# A nanobody against a bacterial ABM domain

The site on this bacterial ABM domain-containing protein posed a problem of mixed chemistry. A helical face crowded with glutamate and arginine lay beside a charged loop and a short strand, with small hydrophobic patches between them. A binder had to cover those patches without stranding the charges nearby. All structures and outcomes here were computed, and none came from an assay.

Target sequence: MSVHVLIERRFKGSPYPEHLQAIANFRIRAMEQGGYIRGETFVSREDPREVLVLSVWSSAEQWEKWLACEERRKLEEEMAAYLDGDSRIRVLRMAADYVSEAYSAGAGGE

Starting nanobody, the first baseline: QVQLQESGGGLVQAGGSLRLSCAASGNISSISWMGWYRQAPGKEREFVAAIYSGGITSYADSVKGRFTISRDNAKNTVYLQMNSLKPEDTAVYYCASGFAKYWGQGTQVTVSS

Predicted structure:
Amino acid sequence: MSVHVLIERRFKGSPYPEHLQAIANFRIRAMEQGGYIRGETFVSREDPREVLVLSVWSSAEQWEKWLACEERRKLEEEMAAYLDGDSRIRVLRMAADYVSEAYSAGAGGE
Amino acid sequence: QVQLQESGGGLVQAGGSLRLSCAASGNISSISWMGWYRQAPGKEREFVAAIYSGGITSYADSVKGRFTISRDNAKNTVYLQMNSLKPEDTAVYYCASGFAKYWGQGTQVTVSS
């Protein structure tokens, strides 16, 4: 099942175009790993230091493989100098997929 | 804002085991990623293992299957269980947080042949 991955980053100050380009470089490398479907980057209207990335992956396993990749780790290390605190990551599944699996599990033997 | 304290280093025979600990203090609410690096004499510091607050782990290829990183969120402590140790694992091991933004002082691990 596909997963949606939300990554929250808080910058020390409002990000310059090169910081947003560094996030785009993450996406380019992720697209080379397999399992990447799409992604978008958002900047909070209320606080431009807050940047969110939402990406969609074909499976949790494919996303976890990318998360563990040395290239990703090095990119995150470079980004850390500009951040106020660590990146936060949430791995999400679509509610429809959850409901579908729950019905399938309940249909088996009752 | 984050202080890291390593412990558990020492001398061990090849094939043996050792467990390192790293306790985090200070502004720990900002911590999601914690990891271990090591540096052997005359070599560059290299990544060993990392763990995220959600429990996802990653390992350098040279330690996969032998080392296990784990985390006790209640104690704000990360552990590195090192099994099947080799002389090549001899190094100063550093705890890191903030994707290598903050560093501990290091603990020596020596693996005798």

Numbering is sequential along each chain rather than by an antibody scheme. Every change was made in the nanobody, on the baseline of the time.

## Around the target's Asp86 loop

The first mutant combined S32G and S58A. Ser32, in CDR1, had made a backbone hydrogen bond to target Asp86 and rested against Asp86 and Arg88, while Ser58, in CDR2, lay on target Ala68. Predicted affinity fell sharply. No reliable complex emerged, and the loss could not be divided between the changes.

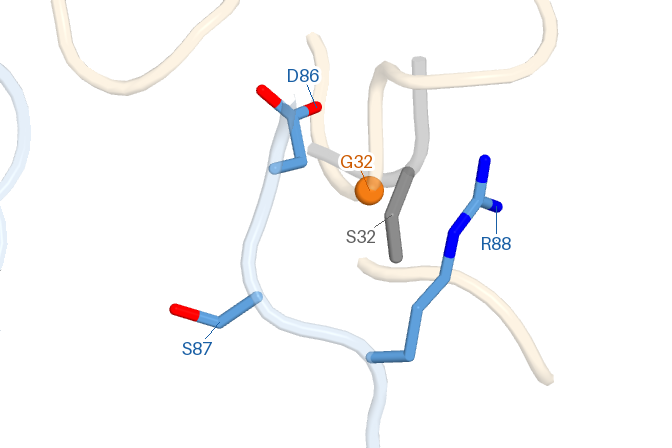
S32G overlaid on the earlier pose near Asp86, Ser87 and Arg88, with the old side chain gray, the new one orange and target residues blue. Only one of the repeated predictions is pictured each time, with dashes for its possible hydrogen bonds; some don't hold up in repeat predictions, and the text doesn't count them.

I31K, Y52V and F99K came next. Ile31 had grazed target Asp86 and Arg88, Tyr52 had covered target Leu67 and Ile89, and Phe99, in CDR3, had lain against target Glu76 and Glu77. The calculation strongly disfavored this mutant and left its placement uncertain. Any attraction between lysine and the acids apparently did not make up for removing both rings.

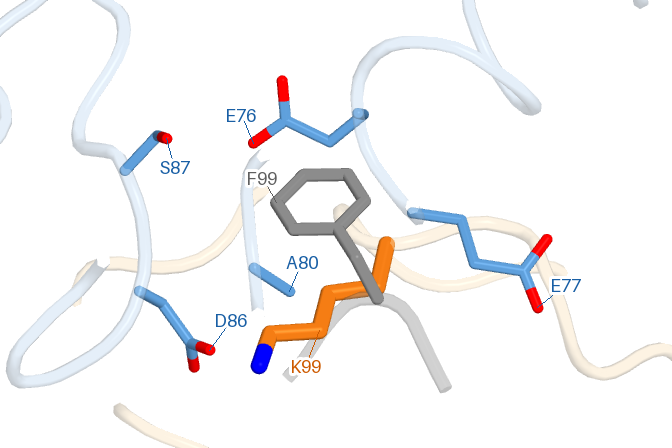
F99K beside target Glu76, Glu77 and Ala80.

I56W enlarged a CDR2 residue that had only brushed target Leu67. It was expected to hurt badly. No dependable binding mode was found, perhaps because the indole was too bulky for this edge of the helix.

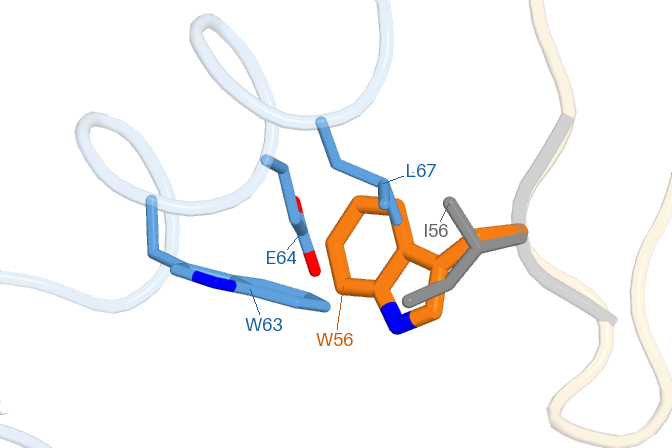
I56W overlaid on the earlier pose near target Trp63, Glu64 and Leu67.

I31V and G98L altered marginal contacts, Ile31 with target Asp86 and Arg88, and Gly98 with target Ala80 and Asp86. The mutant was expected to be a much weaker binder and could not be placed reliably. Leucine may have crowded CDR3, although neither change was tested alone.

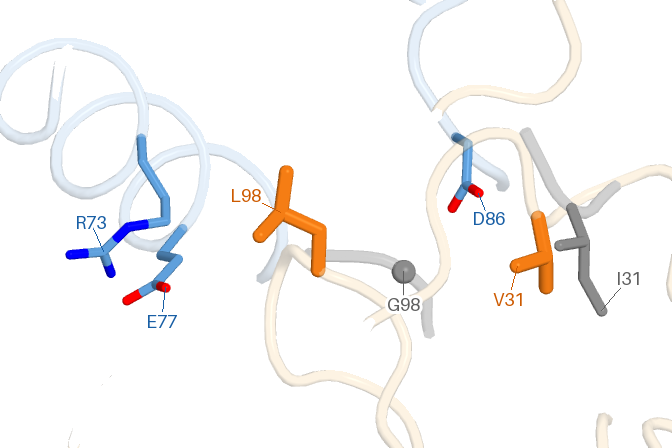
G98L and I31V overlaid on the earlier pose near target Arg73, Glu77 and Asp86.

Another mutant joined S32G, W33D and F99N. The backbones of Ser32 and Trp33 had bonded to target Asp86, and Phe99 had covered the helix glutamates. Predicted affinity dropped steeply, with no credible complex. Added acid near Asp86, a looser CDR1 and the missing phenyl ring were all possible causes.

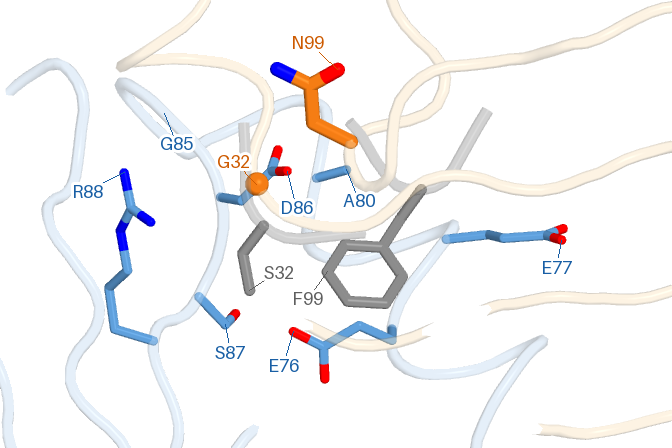
F99N and S32G overlaid on the earlier pose near target Glu76, Glu77, Asp86 and Arg88.

S32G was then made alone, removing the side chain beside target Asp86 and Arg88. The calculation heavily disfavored it and settled on no clear arrangement. Glycine can still make backbone hydrogen bonds, so lost side-chain contact or extra flexibility was the likelier cause. This change could by itself have accounted for both earlier losses that included it.

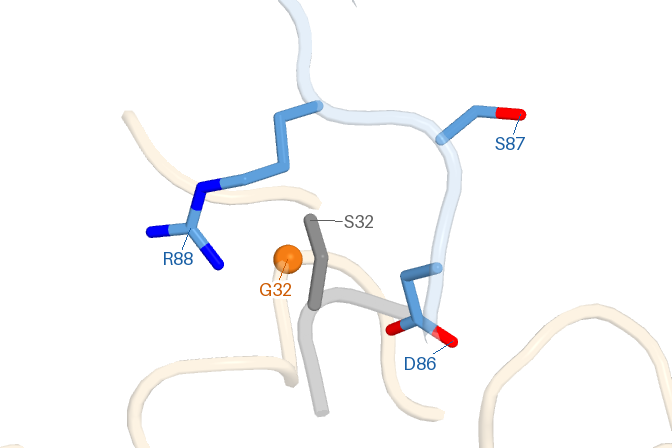
S32G beside target Asp86, Ser87 and Arg88.

## CDR3 and CDR1 between helix and loop

F99L replaced the ring on target Glu76 and Glu77 with a branched aliphatic group. Predicted affinity fell a long way, and the complex became uncertain. Hydrophobicity alone seemed insufficient here, as a flat ring probably covered the glutamates' methylene groups better.

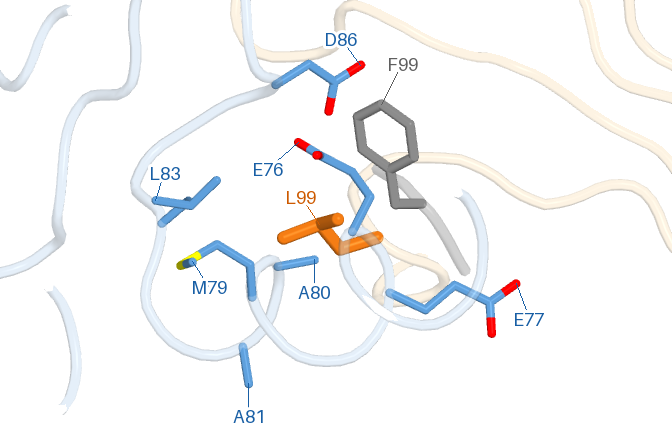
F99L overlaid on the earlier pose near target Glu76, Glu77 and Ala80.

S29N, G98K and K101P were made together. Ser29 had formed a backbone hydrogen bond to target Arg88, Gly98 had skimmed target Ala80 and Asp86, and Lys101 had sat near the like charge of target Lys12. The set was expected to hurt greatly and gave no trustworthy placement. Replacing glycine and introducing proline may have distorted CDR3, outweighing any relief from repulsion.

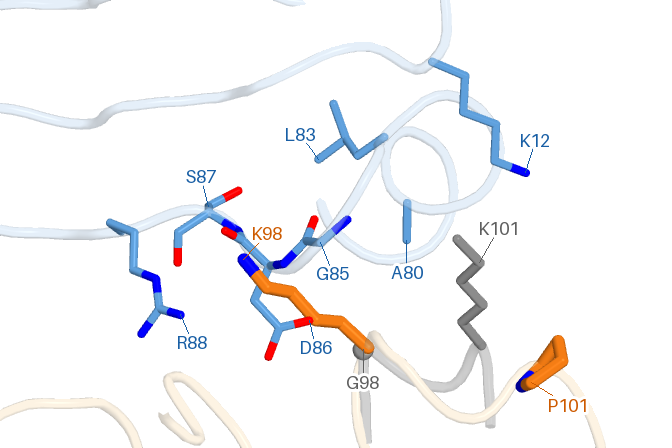
G98K and K101P overlaid on the earlier pose near target Lys12, Ala80 and Asp86.

S30T and S53V introduced branched side chains. Ser30 had shared a backbone-to-backbone hydrogen bond with target Asp86, whereas Ser53 had no steady target contact. Predicted affinity rose, and this mutant became the baseline. Thr30 only grazed Asp86, and Val53 still had no steady partner. Elsewhere, binder Ser32 and Tyr52 gained hydrogen bonds to the backbones of target Ser87 and Leu67, respectively, and Ile56 met target Glu64. Ser29 lost its bond to Arg88, and Ser32 its packing on Asp86 and Arg88. The benefit therefore looked indirect, perhaps a reseating of the loops.

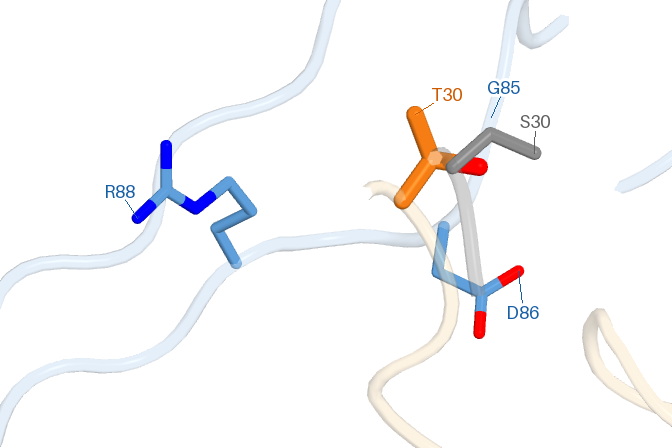
S30T beside target Gly85, Asp86 and Arg88.

The next mutant carried I56R, G98E and F99L. Ile56 had been resting on target Glu64 and Leu67, Gly98 lightly on Ala80 and Asp86, and Phe99 on Glu76 and Glu77. It was strongly disfavored by the calculation, with no convincing complex. F99L had already been damaging alone, so little could be inferred about the new charges.

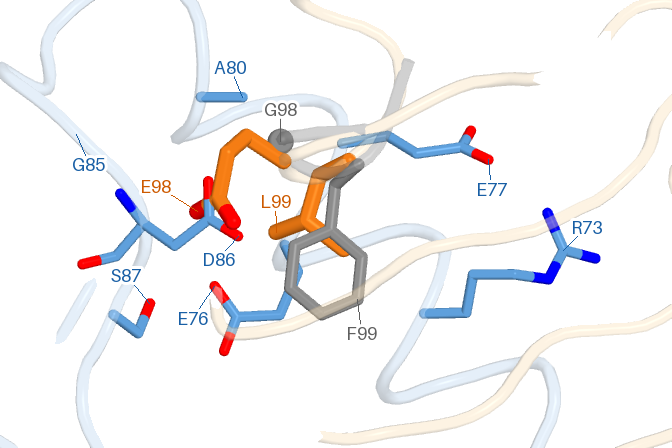
F99L and G98E overlaid on the earlier pose near target Glu76, Glu77 and Asp86.

S32N, I56V and F99Y spanned the site. Ser32 had bonded to target Asp86 and Ser87, Ile56 had leaned on Glu64 and Leu67, and Phe99 on the helix glutamates. The mutant was expected to be a stronger binder, and all three changes entered the baseline. Asn32 and Val56 kept their predecessors' contacts, while Tyr99 added a hydrogen bond to target Arg72 and contact with Arg73. Binder Val53 reached target Ile89, and Tyr52 traded its Leu67 hydrogen bond for packing on Ala68. A ring with a polar tip plausibly suited this charged helix, but its contribution was not isolated.

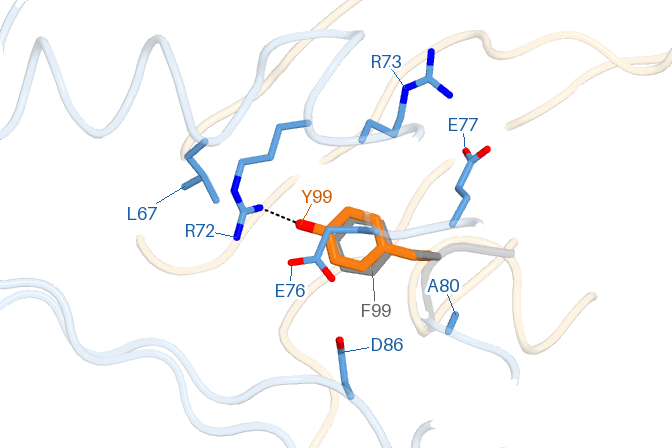
F99Y among target Arg72, Arg73, Glu76 and Glu77.

T30S and Y99F, both reversions, were combined with G98L. Thr30 had brushed the target loop from Gly85 to Ser87, Gly98 had grazed Ala80 and Asp86, and Tyr99 had bonded to Arg72 while covering the helix. Predicted affinity fell steeply, and no reliable placement remained. Both restored residues had been tolerated in the starting design, which cast suspicion on Leu98 without proving it responsible.

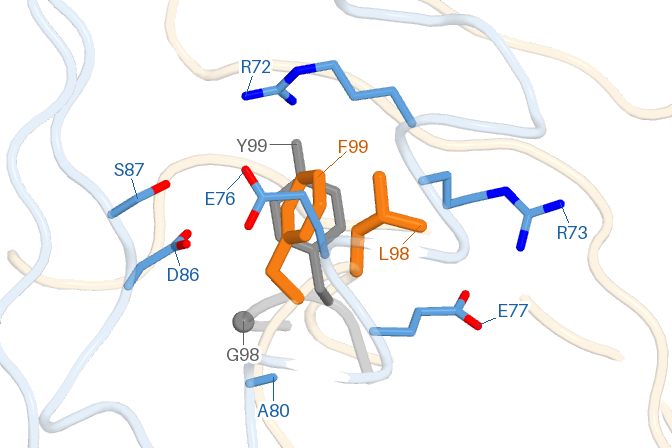
Y99F and G98L overlaid on the earlier pose near target Arg72, Glu77 and Asp86.

## The Ile89 strand and its neighboring loop

V53R put a long, charged side chain where valine had touched target Ile89. Predicted affinity was essentially unchanged, and the baseline kept valine. Arg53 found no steady partner, while binder Tyr52 and Lys101 lost their packing on target Ala68 and Ala80, respectively. These contacts seemed to contribute little.

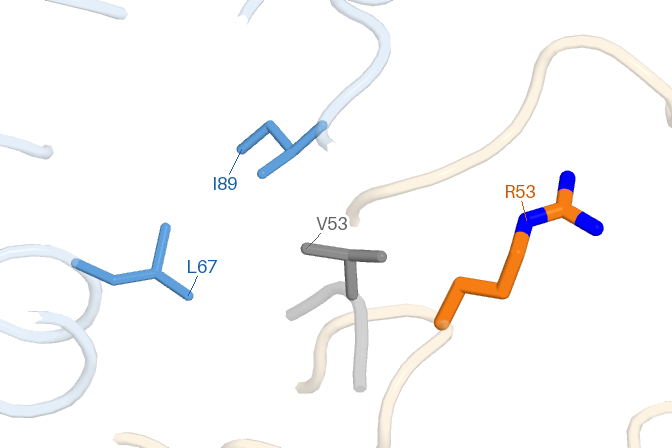
V53R near target Leu67 and Ile89.

W33M replaced a tryptophan whose backbone had bonded to target Asp86. The calculation favored it, and it joined the baseline. Met33 only brushed target Arg73 and Asp86, but neighboring Asn32 gained contact with target Ile89. A slimmer side chain may have let CDR1 settle against the strand.

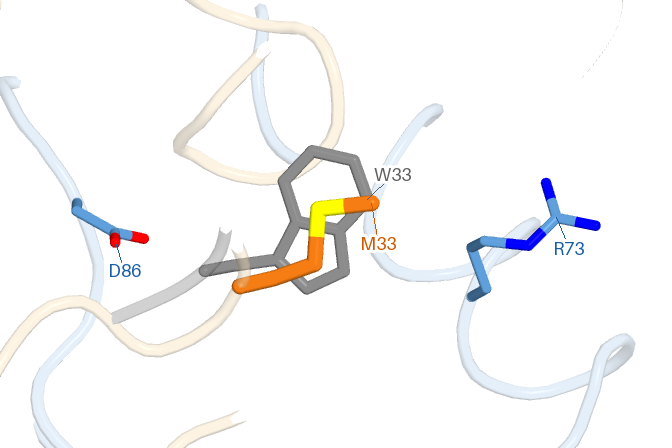
W33M near target Arg73 and Asp86.

## CDR2 and CDR3 along the helical face

Y99L, A100S and Y102W remodeled CDR3. Tyr99 had bonded to target Arg72 and covered Arg73, Glu76 and Glu77, while Ala100 and Tyr102 had grazed target Glu77 and Gly85, respectively. The mutant was expected to be a far weaker binder. Leu99 merely brushed target Asp86, and Ser100 and Trp102 had no steady contacts, although binder Ser58 gained a bond to the backbone of target Ala68. The lost helix contacts again suggested a need for a ring at position 99.

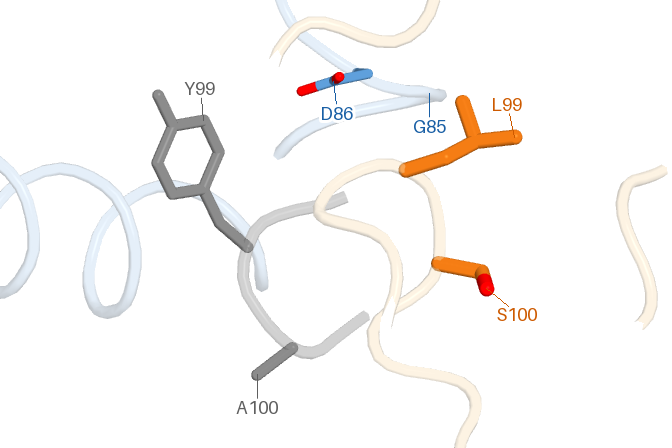
Y99L and A100S near target Gly85 and Asp86, with the old binder overlaid on the new pose.

Y52M exchanged the ring on target Leu67 and Ala68 for a flexible chain. It was expected to hurt severely. Met52 kept those contacts and reached target Glu64, but the nanobody shifted. Binder Gly54, Val56 and Ser58 gained helix contacts, while Asn32 lost its bond to target Asp86 and Tyr99 left Glu77. The rigid tyrosine had probably helped orient the whole interface.

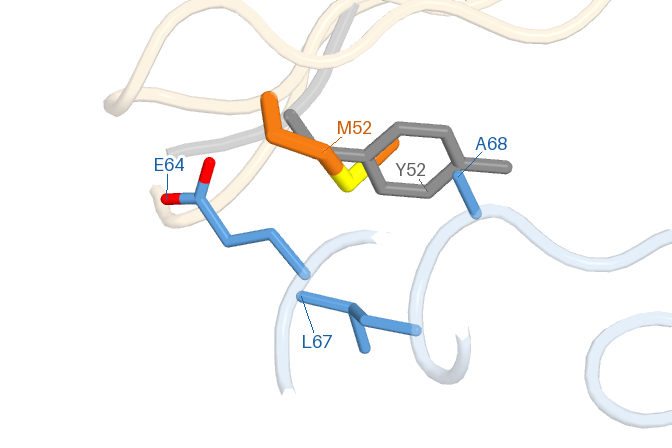
Y52M near target Glu64, Leu67 and Ala68, with the old binder overlaid on the new pose.

V56T, S58T and K101R were conservative in shape or charge. Val56 had lain on target Glu64 and Leu67, and Ser58 on Ala68. Lys101, near target Lys12, had bonded to the backbones of Ala80 and Leu83 and touched Gly85. Predicted affinity fell markedly. Thr58 kept Ala68 and Arg101 engaged the loop more extensively, but Thr56 lost Leu67 and only skimmed Glu64 and Ala68. Losing that hydrophobic contact may have mattered, though the contacts did not clearly explain so large a fall.

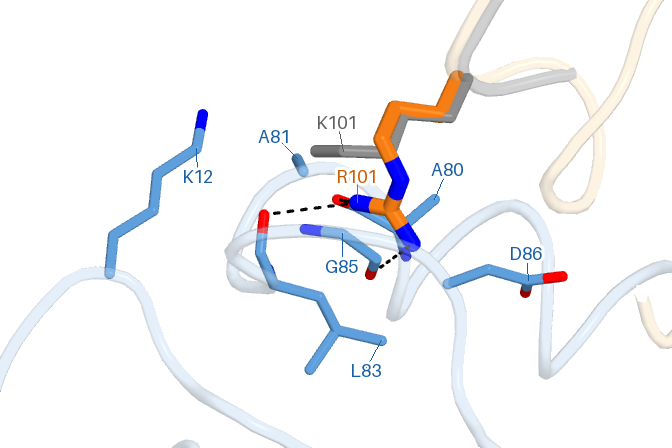
K101R near target Lys12, Ala80, Leu83 and Gly85.

Y52S, Y99I and A100S replaced the ring on target Leu67 and Ala68, the ring spanning Arg72 to Glu77, and an alanine grazing Glu77. The calculation strongly disfavored the mutant and produced no dependable complex, consistent with earlier losses on removing either ring.

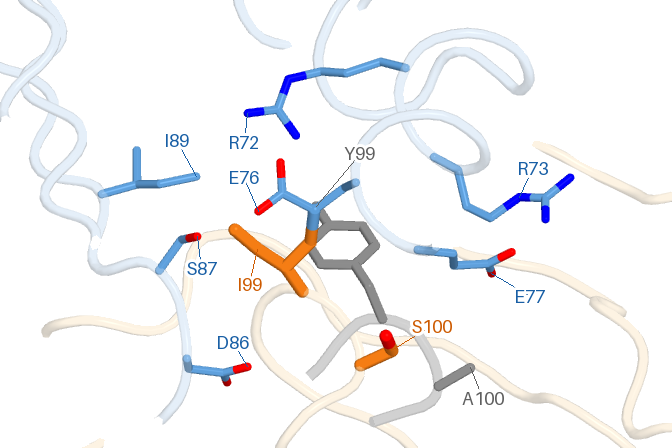
Y99I and A100S near target Arg72, Arg73, Glu76 and Glu77.

## The interface as a whole

The best design carried S30T, S32N, W33M, S53V, I56V and F99Y. It was expected to be a much stronger binder than the start, although its modelled interface was only moderately confident.

Final sequence: QVQLQESGGGLVQAGGSLRLSCAASGNISTINMMGWYRQAPGKEREFVAAIYVGGVTSYADSVKGRFTISRDNAKNTVYLQMNSLKPEDTAVYYCASGYAKYWGQGTQVTVSS

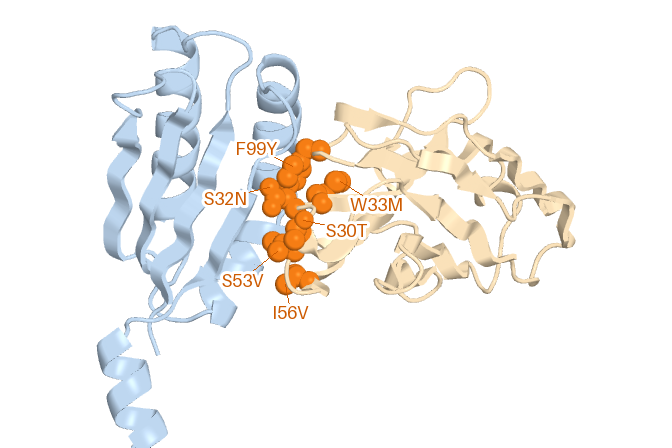
The final complex, with the target pale blue, the binder pale orange and side chains that differ from the start as orange spheres.

The predictions favored aromatic residues at two binder positions, with Tyr52 over target Leu67 and Ala68, and Tyr99 across Arg73, Glu76 and Glu77, bonding to Arg72. Position 32 suited a small polar side chain, with asparagine engaging target Asp86, Ser87 and Ile89. Methionine was preferred to tryptophan at 33, and a compact hydrophobic residue at 56 covered target Glu64 and Leu67, while position 53 was permissive. Framework Tyr37 and Phe47 met target Glu77 and Arg73, respectively, but were never varied, and Lys101 bonded to target backbone despite nearby Lys12.

The calculations argued most directly against glycine at 32, tryptophan at 56, and giving up the ring at 52 or 99. Every mutant that replaced Gly98 was also disfavored, though always alongside other changes, so glycine remained the cautious choice there.